Q: A leucine on one of the target's helices lies at the heart of this site. The target is a tetratricopeptide repeat protein from an unclassified Streptomyces, possibly just one domain of it, and the binder is a nanobody.

Target sequence: MGAGTHEEALALDERTLEALRRVLGVEHPDTLRTATGLAADLADVGRVEEAVDLGEETLGVQRRVLGVEHPNTLATAHNLAVRLAAVGRVEEARTRCAPCATTV

Starting nanobody, numbered sequentially rather than by an antibody scheme: QVQLQESGGGLVQAGGSLRLSCAASGNIFSISVMGWYRQAPGKERELVAGILSSGITVYADSVKGRFTISRDNAKNTVYLQMNSLKPEDTAVYYCAVLSGGPTLGGGRKIYWGQGTQVTVSS

How do they meet?

A: All structures here, and all verdicts on whether binding rises, falls or holds, come from computation rather than measurement. That leucine is the target's Leu12, covered by the nanobody's Val33, Tyr37, Leu47 and Leu98. CDR2 lies against the target's Arg15, Thr16, Leu20 and Val23, while Arg108 in CDR3 forms a salt bridge with the target's Asp13. Each candidate is compared with the parent sequence, the best design up to that point.

Q: What does changing glycine 101 to tryptophan's smaller aromatic cousin, tyrosine, do in CDR3?

A: Predicted affinity stays about the same, so the parent sequence stands. Gly101 has no stable contact, whereas the tyrosine rests on the target's Arg33. New hydrogen bonds also join the binder's Ser54 and Trp112 to the target's Asp30 and Gly2, respectively. The added contacts bring no clear advantage.

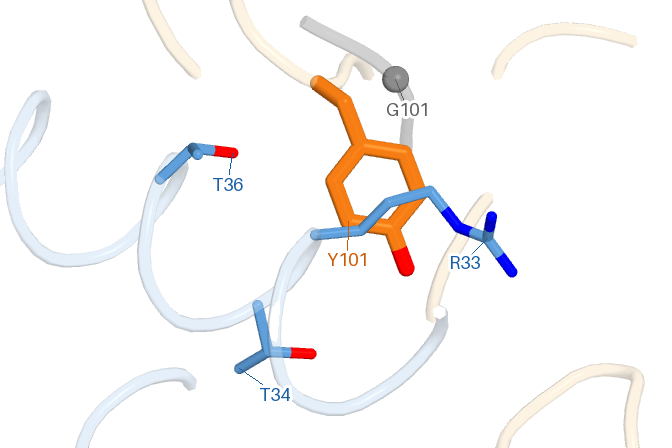
Glycine 101 to tyrosine beside the target's Arg33, Thr34 and Thr36, with the old residue gray, the new one orange and the target blue. Dashes in these pictures mark polar contacts in a single prediction; the discussion ignores those that don't recur across predictions.

Q: And threonine 103 to valine, in the same loop?

A: By the model, this candidate is about as likely to bind, and it is not kept. The backbone of Thr103 hydrogen-bonds to the target's Asn79, while valine only grazes that residue and Ala75. The bond appears dispensable.

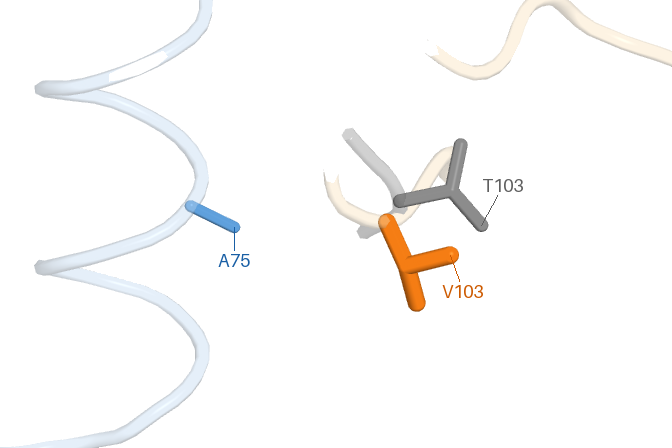
Threonine 103 to valine near the target's Ala75.

Q: What about leucine 52 to asparagine, in CDR2?

A: This is expected to enhance affinity, and it becomes the parent sequence. Leucine packs against the target's Thr16 and Leu20; asparagine merely brushes them and Asp30. Elsewhere, the binder's Ser54 gains a hydrogen bond to the target's Asp30, its Arg45 a salt bridge to Glu8, and its Pro102 a contact with Thr36. A polar residue here may let the surrounding interface settle better.

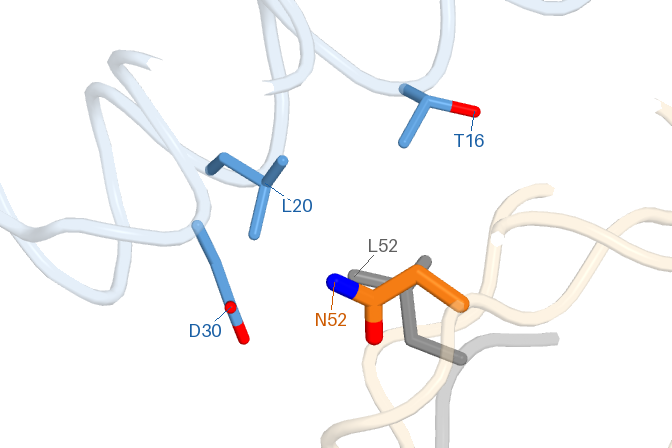
Leucine 52 to asparagine with the target's Thr16, Leu20 and Asp30.

Q: How does arginine 108 to tyrosine fare in CDR3?

A: It is far less likely to bind, by the model, and is dropped. Arginine pairs with the target's Asp13 and lies against Gly37, but with tyrosine no reliable complex emerges. A neutral ring cannot replace a salt bridge, which probably accounts for the loss.

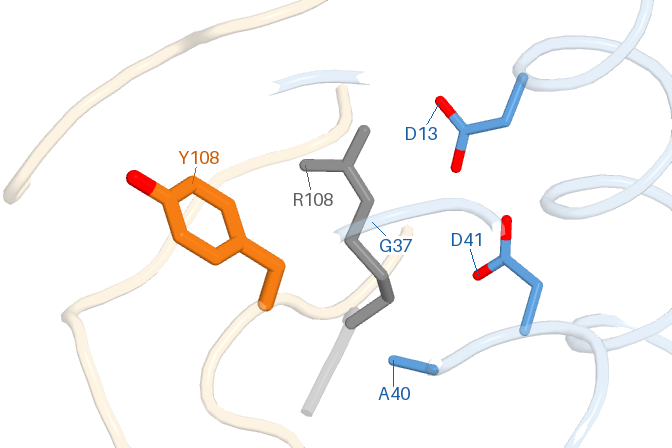
Arginine 108 to tyrosine, overlaid on the earlier design's pose, with the target's Asp13, Gly37, Ala40 and Asp41.

Q: Suppose valine 33 to lysine in CDR1 comes together with serine 54 to glycine in CDR2?

A: The pair is expected to reduce affinity sharply, and neither is kept. In the parent sequence, Val33 touches the target's Leu12 and Ser54 hydrogen-bonds to its Asp30. The candidate cannot be placed with confidence. A charge against leucine and a missing hydroxyl could each hurt, and their effects cannot be separated.

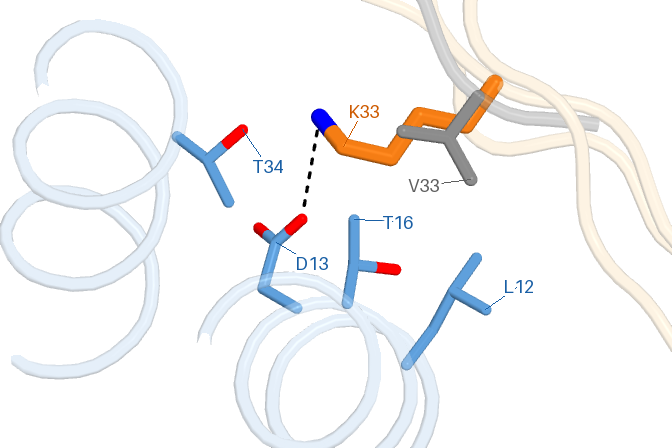
Valine 33 to lysine among the target's Leu12, Asp13, Thr16 and Thr34.

Q: What follows from glycine 106 to arginine, in CDR3?

A: The model makes this candidate more likely to bind, so Arg106 joins Asn52 in the parent sequence. Glycine skims the target's Ala40, and arginine only skims Ala40 and Asp44. The binder's Arg108 trades its contact with the target's Gly37 for a backbone hydrogen bond to Asp41, and its Trp112 reaches the target's Gly4. Positive charge plausibly suits this acidic patch, even without a salt bridge.

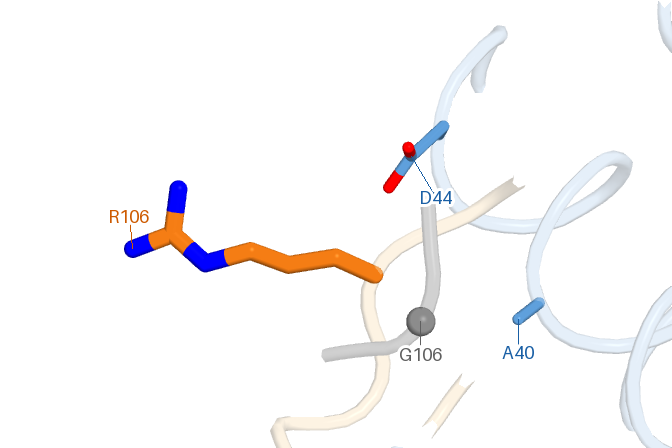
Glycine 106 to arginine near the target's Ala40 and Asp44, with the old binder overlaid on the new pose.

Q: And lysine 109 to tryptophan, further along CDR3?

A: A large drop in affinity is predicted, and Lys109 stays. Lysine hardly reaches the target's His6 and Ala9, whereas tryptophan packs against His6. The binder's Arg108 and Trp112 also gain hydrogen bonds, to the target's His6 and Glu8. These contacts do not explain the result, though losing a positive charge beside an acidic target may matter.

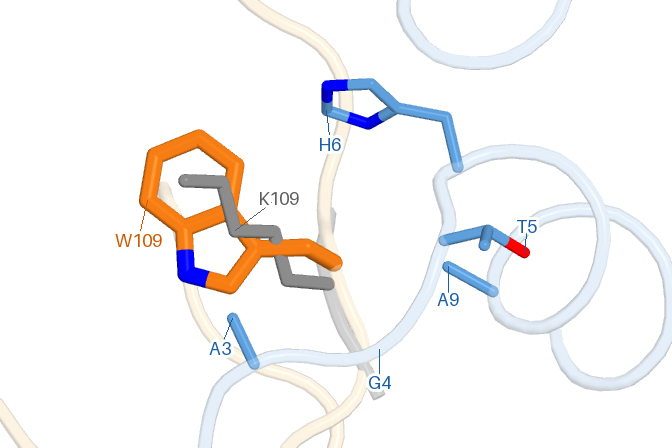
Lysine 109 to tryptophan by the target's Ala3, Gly4, Thr5, His6 and Ala9.

Q: What happens with isoleucine 56 to leucine, in CDR2?

A: Binding becomes much less likely, by the model, so isoleucine remains. It nestles among the target's Ala19, Leu20, Val23 and Leu24, while the leucine candidate has no dependable binding position. The two side chains are equally large but branch differently, suggesting that this hydrophobic patch selects for shape.

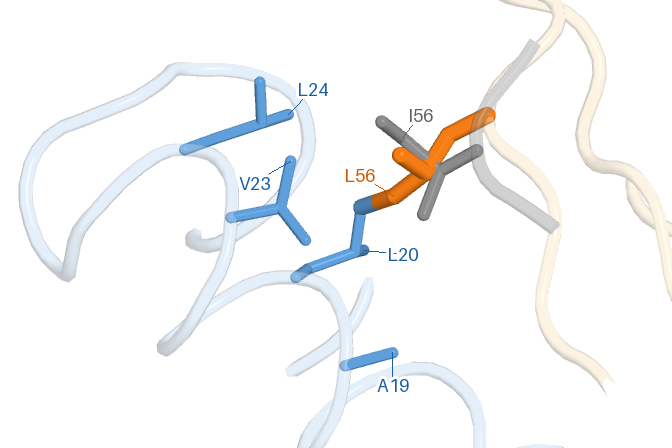
Isoleucine 56 to leucine against the target's Ala19, Leu20, Val23 and Leu24.

Q: How about leucine 98 to tyrosine, at the base of CDR3?

A: This substitution is expected to reduce affinity greatly and is set aside. Leu98 fits against the target's Ala9, Leu12 and Asp13. With tyrosine the model finds no convincing arrangement, perhaps because the longer, rigid ring crowds the helix.

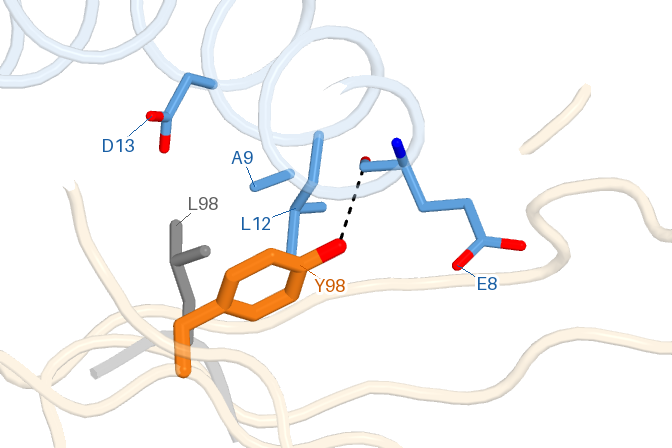
Leucine 98 to tyrosine facing the target's Glu8, Ala9, Leu12 and Asp13.

Q: What does glycine 107 to tyrosine do in that loop?

A: The candidate is far less likely to bind, by the model, and Gly107 is retained. Glycine's backbone hydrogen-bonds to the target's Asp44, but tyrosine makes no lasting contact. The binder's Arg108 loses its bond to the target's Asp41 and returns to Gly37, and its Ile56 leaves the target's Ala19. The loop may need glycine's flexibility to present its backbone to the aspartates.

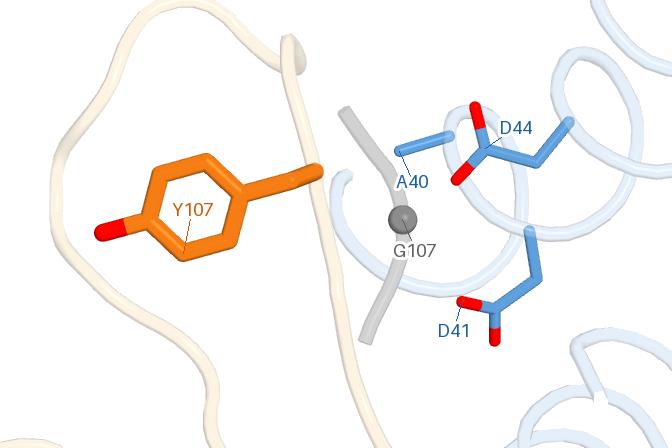
Glycine 107 to tyrosine near the target's Ala40, Asp41 and Asp44.

Q: And leucine 98 to asparagine?

A: Predicted affinity falls steeply, leaving the parent sequence unchanged. In place of leucine's packing on the target's Ala9, Leu12 and Asp13, there is no trustworthy complex. Taken with the tyrosine result, this suggests that the position needs both moderate size and nonpolar character.

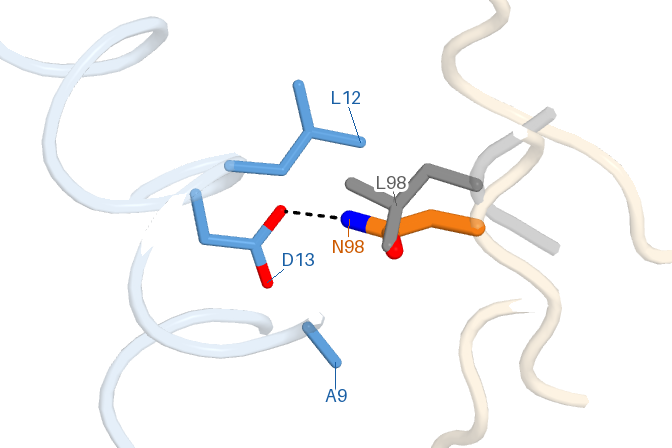
Leucine 98 to asparagine with the target's Ala9, Leu12 and Asp13.

Q: What if leucine 98 to tyrosine is combined with isoleucine 110 to valine, also in CDR3?

A: Together they are expected to reduce affinity severely, and both are discarded. Ile110 packs on the target's Gly4, Glu8 and Ala9, with a backbone-to-backbone hydrogen bond to Gly4, while Leu98 covers the same helix. The candidate's placement is uncertain. Tyr98 alone already does this, so valine offers no rescue and its own effect is unknown.

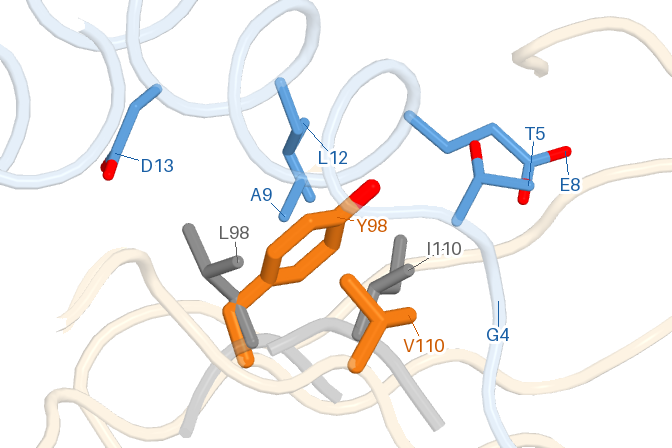
Leucine 98 to tyrosine and isoleucine 110 to valine, overlaid on the earlier design's pose, with the target's Gly4, Glu8, Ala9, Leu12 and Asp13.

Q: How does glycine 107 to histidine compare with the parent sequence?

A: It is less likely to bind, by the model, and is not adopted. Histidine does hydrogen-bond to the target's Asp44 and packs against it. However, the binder's Arg108 again swaps the target's Asp41 for Gly37, and its Tyr111 loses the target's Ala3. Keeping hold of Asp44 may soften the penalty relative to tyrosine, but both rings seem to disturb the loop.

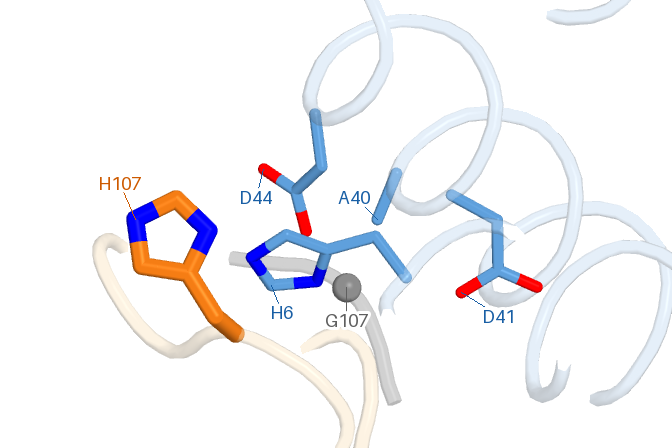
Glycine 107 to histidine with the target's His6, Ala40, Asp41 and Asp44.

Q: What about arginine 108 to serine along with isoleucine 110 to serine?

A: The model rates binding as much less likely, and the parent sequence holds. Arg108 links to the target's Asp13 and Asp41, and Ile110 to its Gly4, Glu8 and Ala9. With the serines, no credible pose is found. Charge and nonpolar bulk disappear together, so neither substitution can be singled out.

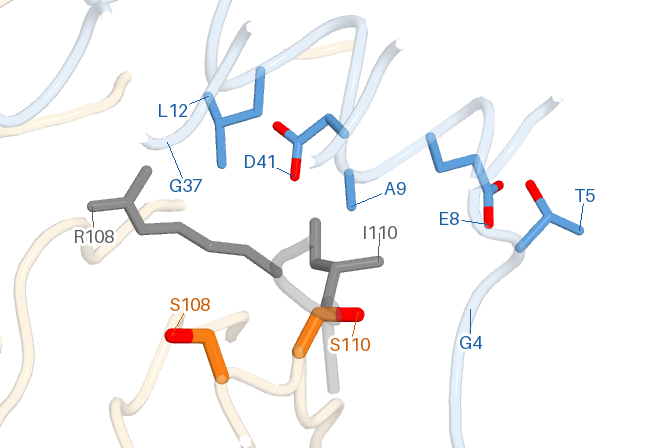
Arginine 108 to serine and isoleucine 110 to serine, overlaid on the earlier design's pose, with the target's Gly4, Glu8, Ala9, Gly37 and Asp41.

Q: And valine 58 to threonine, in CDR2?

A: Affinity is expected to be essentially unchanged, and valine stays. Both side chains lie against the target's Arg15, and their similar shapes probably make them interchangeable. The binder's Tyr37 gains packing and a hydrogen bond at the target's Glu8, while its Tyr111 lets go of the target's Ala3.

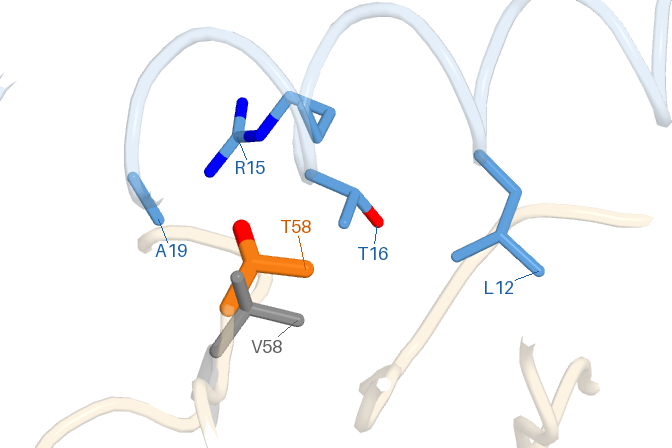
Valine 58 to threonine beside the target's Leu12, Arg15, Thr16 and Ala19.

Q: What comes of serine 54 to tyrosine, in the same loop?

A: A major reduction in affinity is expected, so Ser54 is kept. Serine's hydrogen bond to the target's Asp30 gives way to simple packing, and the binder's Tyr111 loses the target's Ala3. Tyrosine has a hydroxyl too, but presumably holds it too far out to make the bond.

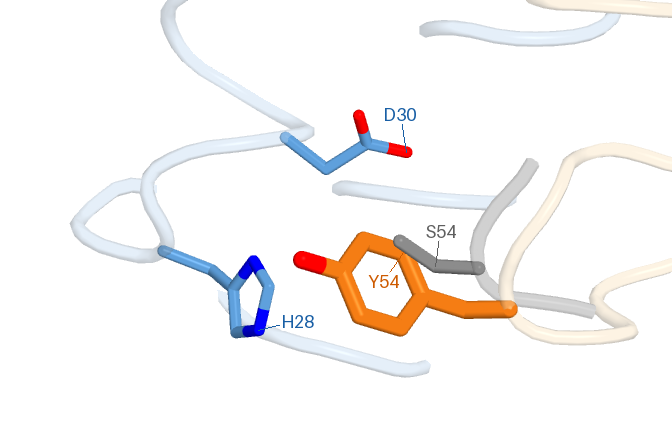
Serine 54 to tyrosine near the target's His28 and Asp30.

Q: How does serine 32 to tryptophan in CDR1 fare with threonine 103 to serine in CDR3?

A: This candidate is more likely to bind, by the model, and both substitutions enter the parent sequence. Ser32 has no stable contact, whereas tryptophan lies against the target's Asp30 and Arg33 and hydrogen-bonds to Thr34. Neither residue at position 103 holds the target steadily. The binder's Arg108 adds packing on the target's Asp13 and its Trp112 bonds to Glu8, while contacts from the binder's Ile56, Val58 and Trp112 to the target's Ala19, Arg15 and Gly4 lapse. The new ring offers a plausible explanation, but neither substitution is tested alone.

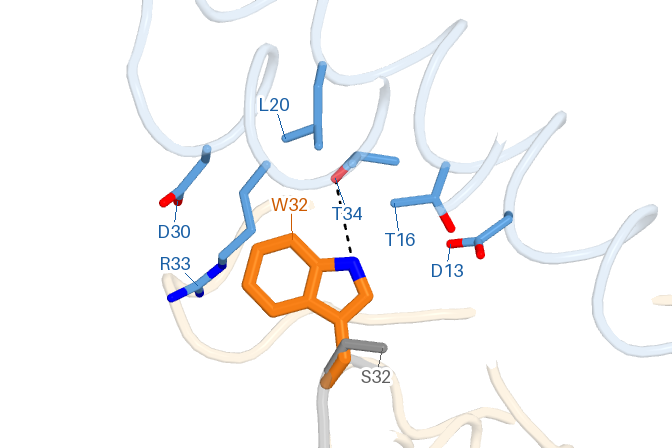
Serine 32 to tryptophan with the target's Asp30, Arg33 and Thr34.

Q: And arginine 106 to isoleucine?

A: That is expected to reduce affinity substantially, and arginine remains. Both residues only graze the target's Ala40 and Asp44, and the binder's Tyr94 gains a contact with the target's Met1, so contacts explain little. Arginine outranking both glycine and isoleucine is consistent with longer-range attraction to the aspartates.

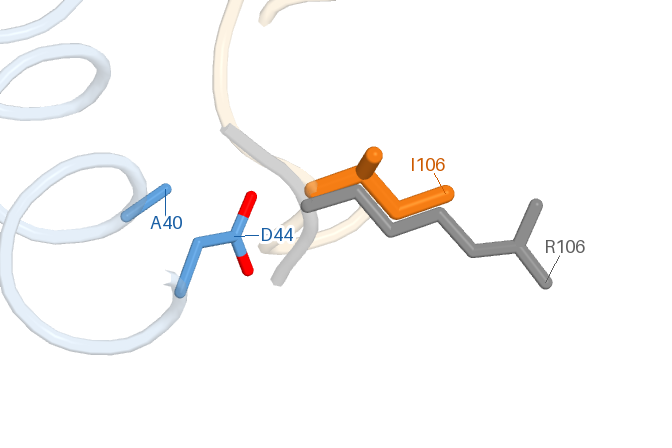
Arginine 106 to isoleucine near the target's Ala40 and Asp44.

Q: Which design comes out best overall?

A: It carries Trp32, Asn52, Ser103 and Arg106. By the model it is far more likely to bind than the starting nanobody, although confidence in its interface is only moderate.

Final sequence: QVQLQESGGGLVQAGGSLRLSCAASGNIFSIWVMGWYRQAPGKERELVAGINSSGITVYADSVKGRFTISRDNAKNTVYLQMNSLKPEDTAVYYCAVLSGGPSLGRGRKIYWGQGTQVTVSS

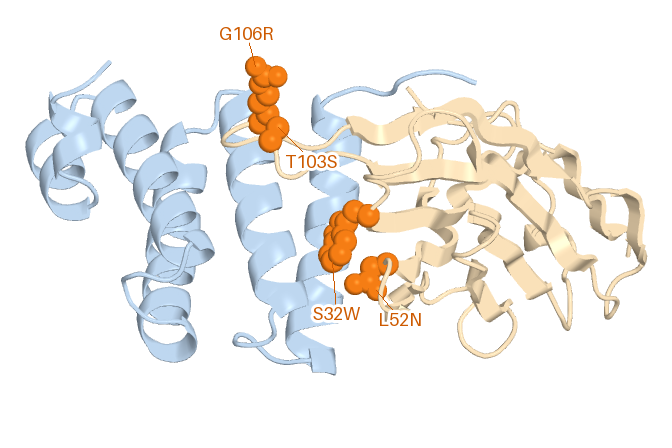
The final complex, with the target pale blue, the binder pale orange and side chains that differ from the start as orange spheres.

Q: What does this target want from a binder?

A: The predictions favor closely fitted aliphatic side chains along the helix bearing the target's Ala9, Leu12 and Leu20. The binder's Leu98 and Ile56 are particularly sensitive. Its Val33 and Ile110 also pack there, though neither is varied alone, and position 58 accepts valine or threonine.

For the target's Asp13, Asp41 and Asp44, they favor a positively charged CDR3, with Arg108 making the salt bridge, Arg106 and Lys109 nearby, and a flexible Gly107. Around the target's Asp30, they favor the binder's small polar Ser54 and Asn52, plus Trp32 as tested alongside Ser103.

They argue against removing those positive charges, putting rings at binder positions 54, 98 or 107, making position 98 polar, or changing the branching at 56. Extra contacts alone do not reliably improve predicted binding.